A histidine sits midway along the target helix that forms most of this binding site, offering a ring that can both pack and hydrogen-bond. The target is an OmpR/PhoB-type domain-containing protein from Clostridia, and the binder is a 63-residue minibinder. All structures here are computed, and every change in binding is a prediction, not a measurement.

Target sequence: MFDITSDKVYVKTFGGFDLYYQGELIYFSSSKAKELLAILVDWSGKEVTLSHLAEILNEGERDETAAKQAVHLAWHRLKQTLKKYGIEKIVVKGRGTYAINKEAVVCDSYDMVRQVQGASNFFVGEYMPEYSWAEVTLSNLIRDYFEEGES

Starting binder: MSPDEILAIALKRELMALNDRQEELDLDDDEDSARFVELNEEFQATHRRYKETEERIRRERAQ

Structure prediction before any mutation:
Amino acid sequence: MFDITSDKVYVKTFGGFDLYYQGELIYFSSSKAKELLAILVDWSGKEVTLSHLAEILNEGERDETAAKQAVHLAWHRLKQTLKKYGIEKIVVKGRGTYAINKEAVVCDSYDMVRQVQGASNFFVGEYMPEYSWAEVTLSNLIRDYFEEGES
Amino acid sequence: MSPDEILAIALKRELMALNDRQEELDLDDDEDSARFVELNEEFQATHRRYKETEERIRRERAQ
């Protein structure tokens, strides 16, 4: 449910990864910037290190300095996109760590995990289908929240 | 160690230092955002030199 007057950013993960702010779909010109944000969303507010992001975003890059540079570039582009929409607050950076700011977002998968009434109605059997690394979270969502009452 | 092997080590150290400098930037600060662009350009130029140097080393070792 998108409230066009809300100051929260709406994060959709079921059926595809997209963000909405005040009724507007957030356009990402950089696919790597969008994927970086998706990783942070998947970690649910936990801090992700630069090295771990480099591994996930790496897609087979064996040169650690090049992989870290790709993260730095993706992060820069992500911040530019967020600044364009005035929503920089949805991410936080520490010393060598990166995280989603859960206080600034409403996310369908977070609501389902929290067992918010009606949240599972939006789950259609897909979670961030764009990203292969998201299959672990998808499996957990199905096991923990759809297998209830089968045994 | 050959001169190219020495150069490759120096270039790799510079790439690591550029990574570290970029990690320290606050991209909410306009000056740091501009500095990122400059550091990324320097990284890309240094990385090209590093790859060229590594290719020369590989060719010399294959002879």
């Amino acid at each position: 449910m998108f409230d066009i007057t809300s100051d929260k950013v709406y994060v959709k993960t079921f059926g595809g990864f997209d963000l909405y702010y005040q009724g507007e779909l957030i356009y990402f010109s950089s696919s790597k910037a969008k994927e970086l944000l998706a990783i942070l969303v998947d970690w649910s507010g936990k801090e992700v290190t630069l090295s771990h992001l480099a591994e996930i975003l790496n897609e087979g890059e064996r040169d650690e300095t090049a992989a870290k540079q790709a993260v730095h570039l993706a992060w820069h582009r992500l911040k530019q996109t967020l600044k364009k929409y005035g929503i920089e607050k949805i991410v936080v950076k520490g010393r060598g760590t990166y995280a989603i700011n859960k206080e600034a977002v409403v996310c369908d998968s977070y609501d389902m995990v929290r067992q918010v009434q009606g949240a599972s109605n939006f789950f259609v059997g897909e979670y961030m289908p764009e990203y292969s690394w998201a299959e672990v979270t998808l499996s957990n969502l199905i096991r923990d929240y759809f297998e209830e009452g089968e045994s | 160690m050959s001169p190219d092997e020495i150069l490759a080590i120096a270039l790799k150290r510079e790439l690591m230092a550029l990574n570290d400098r970029q990690e320290e930037l606050d991209l909410d600060d306009d000056e740091d955002s501009a500095r990122f662009v400059e550091l990324n350009e320097e990284f890309q130029a240094t990385h090209r030199r590093y790859k060229e140097t590594e290719e020369r080393i590989r060719r010399e070792r294959a002879q």

That histidine is the target's H72. Its helix runs from a polar end, around T65 and Q69, through L73 and H76 to K79 and K83, with K93, G96 and Y98 off to one side. The binder lays two helices and their connecting loop against this surface. Each design below carries mutations to the parent, the best binder so far, and is compared with it.

## Design 1: R13 and R21

With R13->A and R21->Q, both in binder helix 1, the design is superior by the score. Neither position touches the target steadily, before or after. Elsewhere, binder N19 gains packing on target K68, while N19 and S33 lose hydrogen bonds to target Q69 and H76. Shedding positive charge may suit a lysine-rich site, but the contacts do not explain the gain. This becomes the parent.

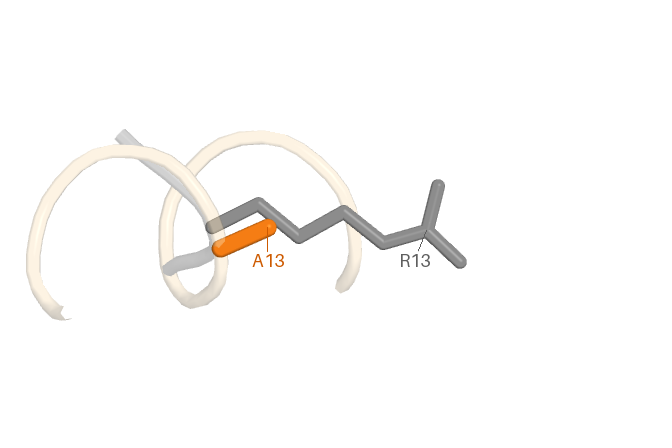
R13->A has no target residue close enough to draw; close-ups show old side chains in gray, new ones in orange and target residues in blue. The close-ups each come from a single predicted structure, whose polar contacts are dashed; some don't hold up in repeat predictions, and the text doesn't count them.

## Design 2: E23 and F36

E23->H with F36->L is far inferior by the score. In the parent, helix 1's E23 forms a salt bridge with target K93 and hydrogen-bonds to H72, Y98 and the G96 backbone. Helix 2's F36 packs on target H72, L73 and H76. Histidine lacks the negative charge and leucine the broad ring, and either loss could explain why no reliable complex is predicted.

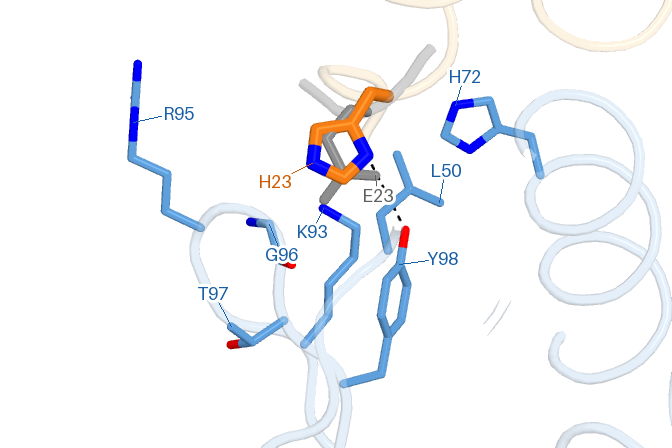
E23->H, with target residues including H72, K93, G96 and Y98.

## Design 3: L27 and F43

Pairing L27->T with F43->D makes the design far inferior. The binder's loop residue L27 had packed on target W75, H76 and K79, and helix 2's F43 on T65 and Q69. Both replacements are smaller and more polar, so lost packing is a plausible cause, though the model cannot place this binder with confidence.

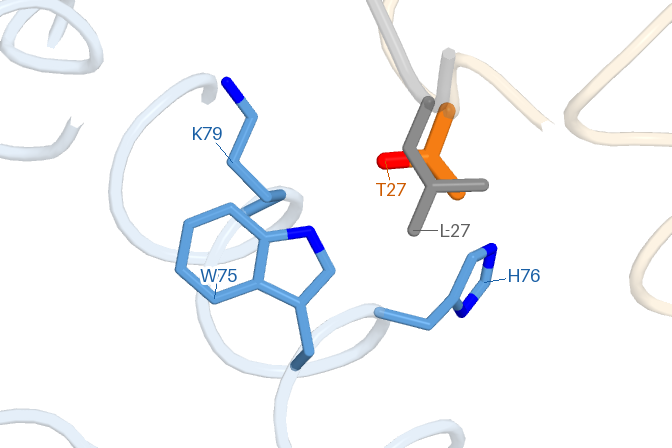
L27->T beside target W75, H76 and K79.

## Design 4: F43 and Y50

The helix 2 mutations F43->S and Y50->N leave the design far inferior by the score, with an uncertain binding position. Binder Y50 only grazed target D63. Suspicion therefore falls more on serine, which is too small to cover target T65 and Q69 as F43 did.

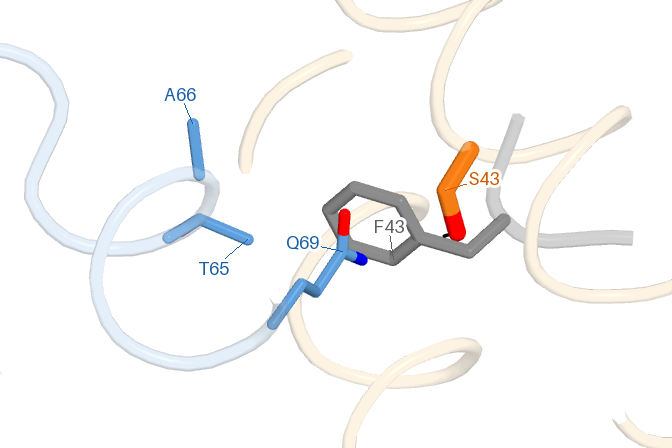
F43->S with target T65, A66 and Q69.

## Design 5: F36 and F43

F36->Y together with F43->I is far inferior to the parent. Tyrosine adds a hydroxyl to the ring lying on target H72, L73 and H76, while isoleucine swaps the flat ring over T65 and Q69 for a branched chain. No dependable complex emerges, suggesting that hydrophobic character alone is not enough at one or both positions.

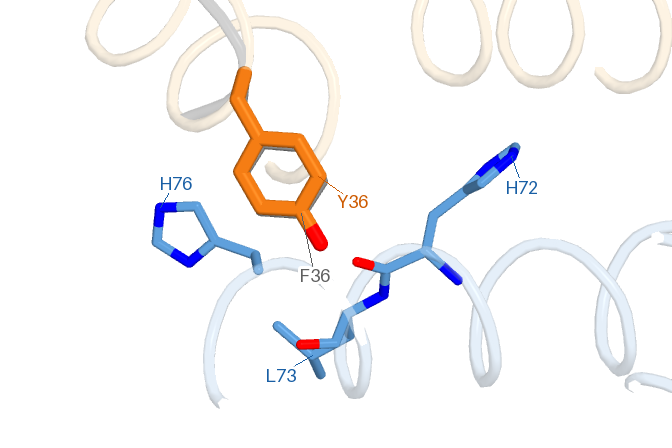
F36->Y, overlaid on the earlier design's pose, with target H72, L73 and H76.

## Design 6: F36 and F43

By the score, F36->W with F43->M is far inferior. Tryptophan may be too bulky for the patch around target L73, and flexible methionine may cover T65 and Q69 less well than a ring. With the binder's placement unresolved, these remain inferences.

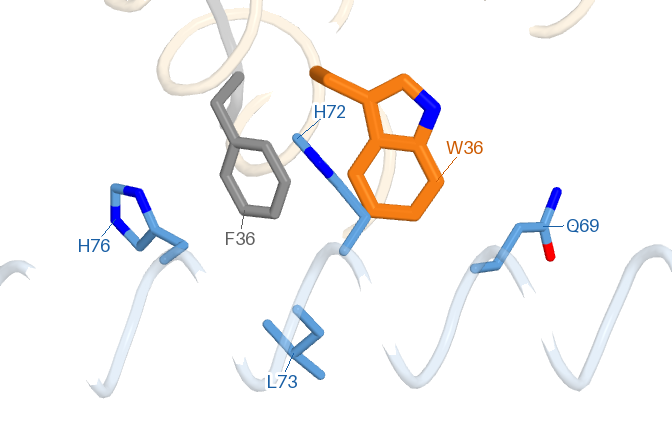
F36->W near target Q69, H72, L73 and H76.

## Design 7: K12 and D28

K12->R in helix 1 and D28->E in the loop give a far inferior design. Both keep their charges and salt bridges, to target D63 and K79 respectively, and position 28 stays near the like-charged target E88. Only the hydrogen bond from binder K12 to target T65 disappears, which hardly accounts for so large a drop.

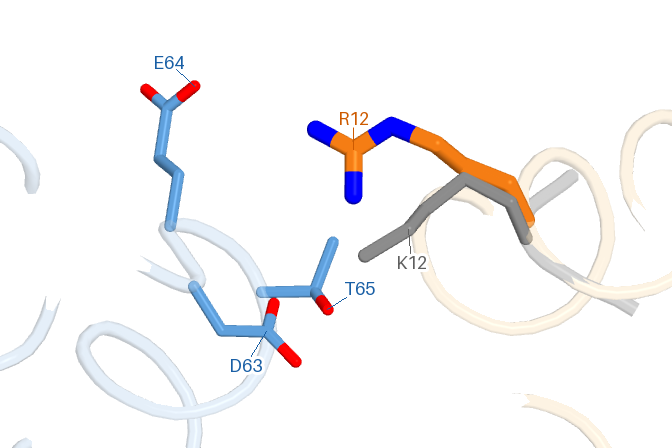
K12->R facing target D63, E64 and T65.

## Design 8: E23 and F36

The design carrying E23->Y and F36->Q is inferior by the score. Binder Y23 packs on target L50 and G96 and keeps a backbone hydrogen bond to K93, but gives up the salt bridge and the other hydrogen bonds. Binder Q36 packs only on target H76, losing H72 and L73. New hydrogen bonds from binder N19 and S33 apparently do not compensate.

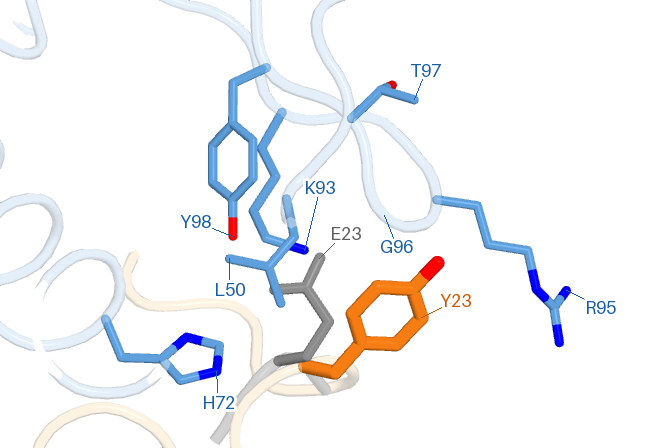
E23->Y among target residues including L50, H72, K93 and G96.

## Design 9: L15 and E23

Combining L15->I and E23->I in helix 1 proves far inferior, and yields no convincing complex. Binder L15 had packed on target T65. Isoleucine cannot reproduce E23's salt bridge to target K93 or its side-chain hydrogen bonds, and branching near the backbone makes it less favorable in a helix at either position.

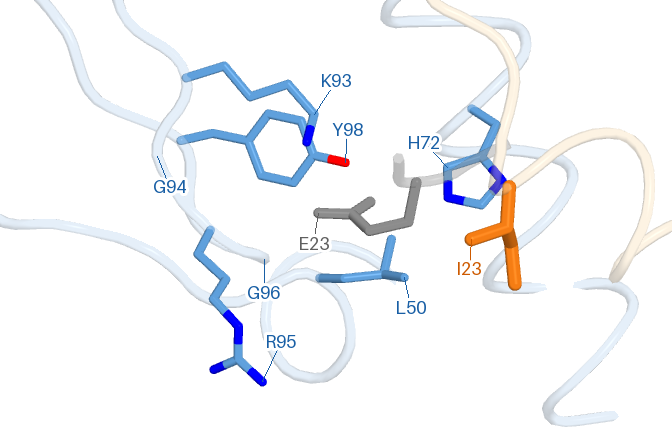
E23->I, with target residues including H72, K93 and Y98.

## Design 10: M16 and S33

M16->W and S33->N produce a design that is superior by the score. In helix 1, M16 merely brushed target T65, whereas W16 packs on E64, T65 and K68; a broad ring suits the carbon-rich stems of those polar side chains. In helix 2, N33 turns a marginal contact with target H76 into a hydrogen bond. Binder N19 also regains its bond to target Q69. Either mutation may contribute, and both pass into the new parent.

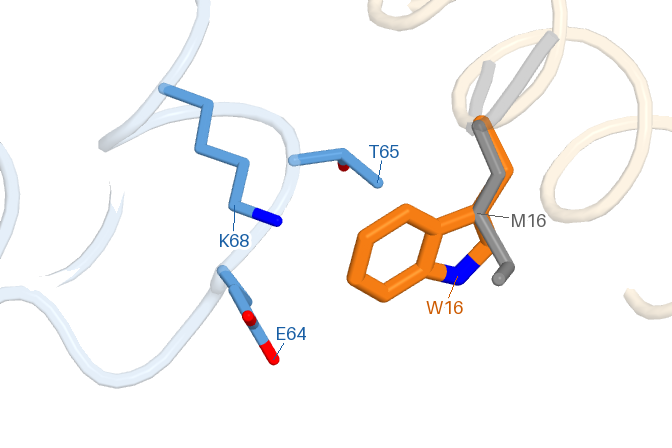
M16->W beside target E64, T65 and K68.

## Design 11: N19 and F43

With N19->E and F43->L, the design is far inferior. Helix 1's N19 had hydrogen-bonded to target Q69 and the T65 backbone. Glutamate cannot donate such bonds and brings a charge near target E64, while leucine removes the ring over T65 and Q69. The predicted placement is too uncertain to show which matters more.

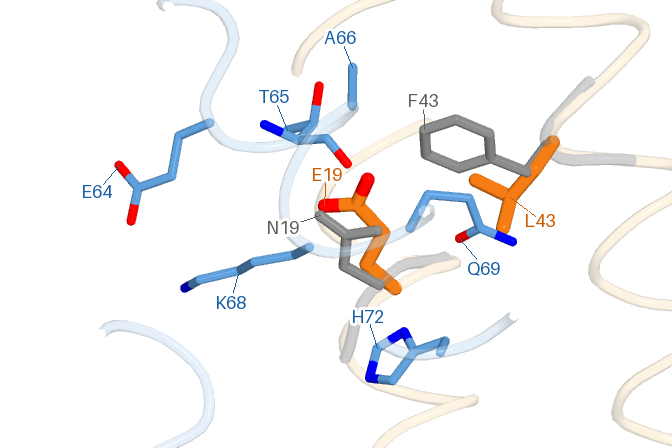
N19->E and F43->L, overlaid on the earlier design's pose, with target residues including E64, T65 and Q69.

## Design 12: W16 and N19

W16->E with N19->L is about level with the parent by the score. Binder E16 hardly reaches target T65, surrendering the tryptophan's packing, and K12 loses its polar bonds to target D63 and T65. Binder L19, however, trades hydrogen bonds for packing across target T65, K68, Q69 and H72. Gains and losses may cancel, and the parent stays.

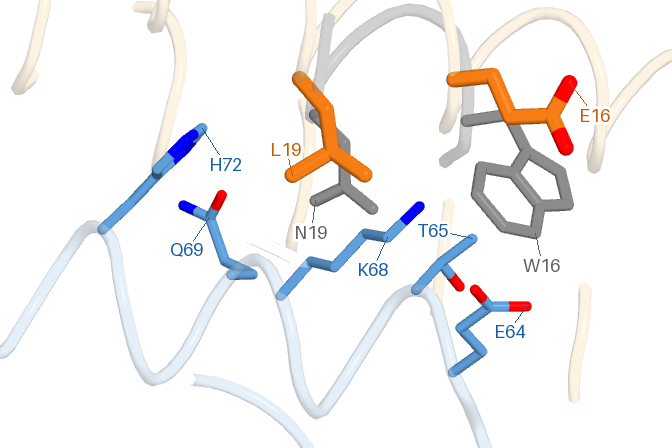
N19->L and W16->E against target E64, T65, K68, Q69 and H72.

## Design 13: L15 and H47

L15->Y in helix 1 plus H47->Y in helix 2 is far inferior by the score. Binder L15 had rested on target T65, and H47 lightly touched D63 and A66. Two larger rings could crowd this end of the site, but there is no trustworthy model of the complex to confirm it.

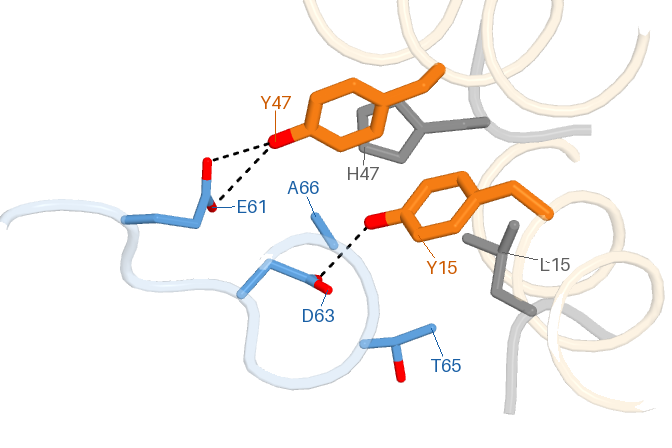
H47->Y and L15->Y near target E61, D63, T65 and A66.

## Design 14: K12 and F36

A far inferior design results from K12->Q and F36->L. Neutral Q12 loses the salt bridge to target D63 and the hydrogen bond to T65. Binder L36 packs on target H76 but no longer on H72 or L73. Binder E23, though unchanged, loses its salt bridge to target K93 and its hydrogen bonds to H72 and G96, so the disturbance seems to spread.

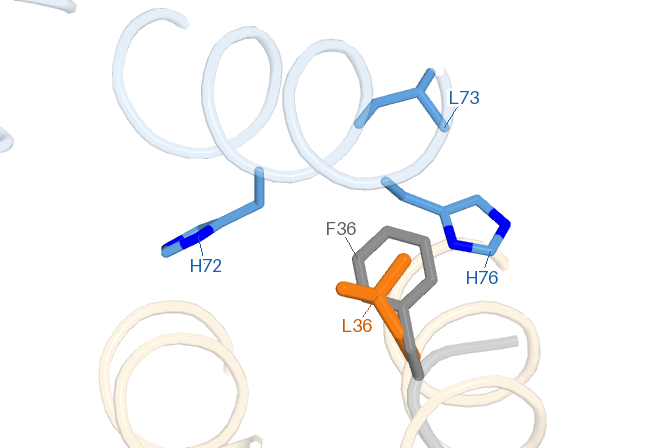
F36->L with target H72, L73 and H76.

## Design 15: L15 and E23

L15->V with E23->I is inferior to the parent. Binder V15 still packs on target T65, although K12 loses its bonds to D63 and T65. Binder I23 retains packing on target L50 and the backbone bond to K93, but none of the carboxylate's interactions. As with tyrosine, packing here appears a poor substitute for a well-placed charge.

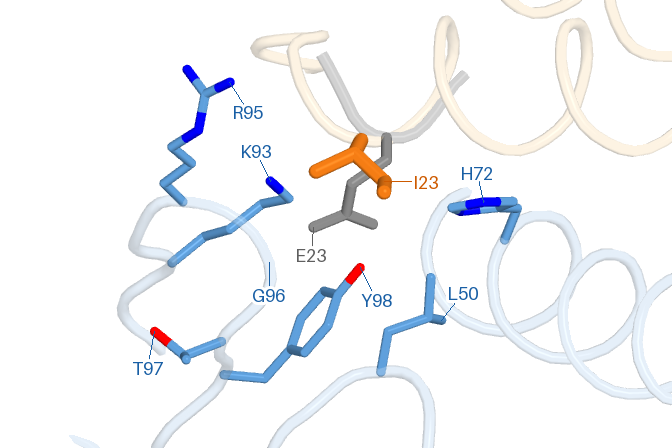
E23->I among target residues including L50, H72, K93 and Y98.

## Design 16: N19 and N40

N19->L joined by N40->Y is superior by the score. Both asparagines had hydrogen-bonded to target Q69. Now binder L19 packs on target T65, K68, Q69 and H72, while helix 2's Y40 covers Q69 and L73. Binder Q22 gains a hydrogen bond to target H72, though E23 and L27 shed some contacts.

Covering this stretch of helix seems worth more than those exposed hydrogen bonds, for which water competes. Unlike design 12, this one has L19 alongside both W16 and Y40, so no single residue can take the credit. It becomes the parent.

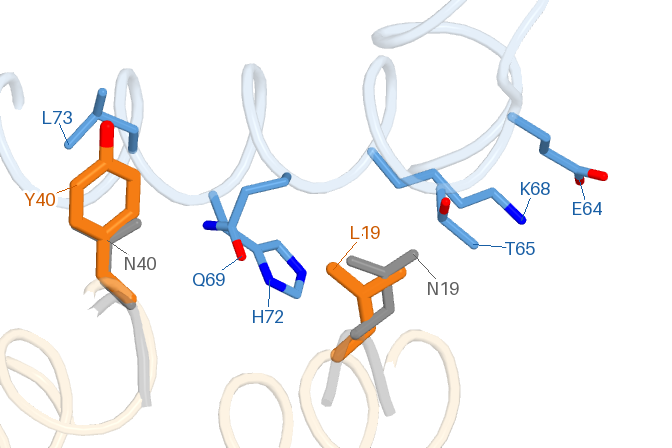
N19->L and N40->Y with target residues including T65, K68, Q69, H72 and L73.

## Design 17: D28 and F43

By the score, D28->N with F43->I is far inferior. Binder N28 removes the like-charge pairing with target E88, but reduces the K79 salt bridge to a hydrogen bond. Binder I43 packs on target Q69 and loses T65. Nearby, binder K12 loses its bonds and W16 slips off target E64, hinting that the phenylalanine helps seat this whole end.

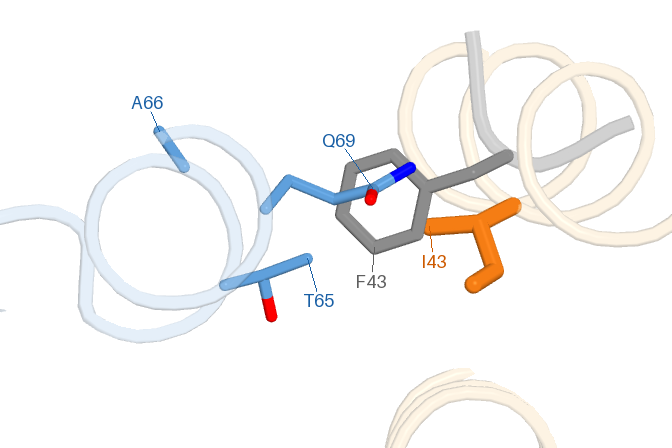
F43->I beside target T65, A66 and Q69.

## Design 18: K12 and N33

K12->Q and N33->V leave the design roughly equal to the parent, which is retained. Binder Q12 makes no lasting contact, V33 gives up the hydrogen bond to target H76, and binder E24 loses a salt bridge to target R95. These bonds appear dispensable in this parent. That points toward F36->L as the larger problem in design 14, although the parents differ.

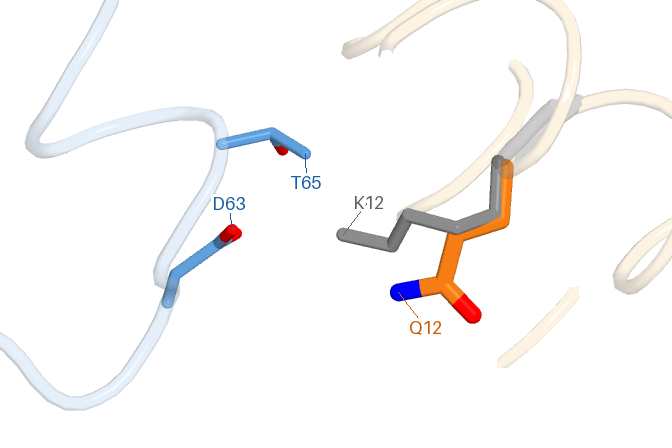
K12->Q with target D63 and T65.

## What the target wants

The best binder is design 16, which carries R13->A, M16->W, N19->L, R21->Q, S33->N and N40->Y. It is far superior to the start by the score, and its interface is predicted with confidence.

Final binder: MSPDEILAIALKAELWALLDQQEELDLDDDEDNARFVELYEEFQATHRRYKETEERIRRERAQ

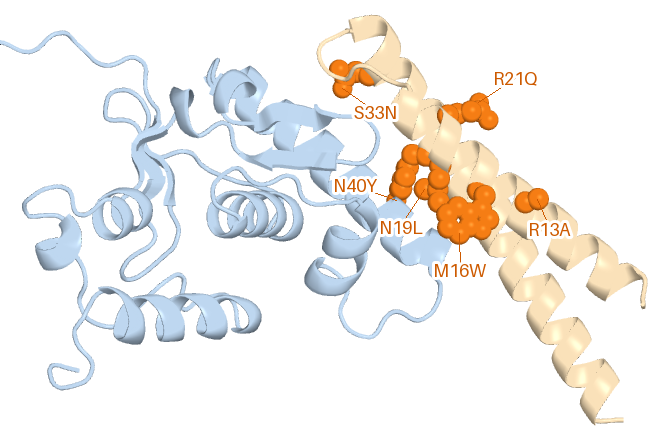
The final complex, with the target in pale blue, the binder in pale orange and side chains that differ from the start as orange spheres.

The predictions favor broad hydrophobic coverage of the target helix. Binder F36 lies on target H72, L73 and H76, and F43 on T65 and Q69. Every design replacing either phenylalanine is inferior, though each carries a second mutation. Around them, the predictions favor tryptophan at binder position 16, leucine at 19 and tyrosine at 40, with leucines retained at 15 and 27.

At the edges, they favor acidic side chains facing the target's lysines: binder E23 toward K93, where it also hydrogen-bonds to H72 and the G96 backbone, and D28 toward K79. Binder D30 pairs with target K83 but is never varied. The polar contacts of binder K12 and N33 look more negotiable.

The predictions argue against removing the carboxylate at binder position 23, reshaping either phenylalanine, or adding bulk at 15 and 47 together. Even swaps that preserve charge or hydrophobicity can be costly on this surface.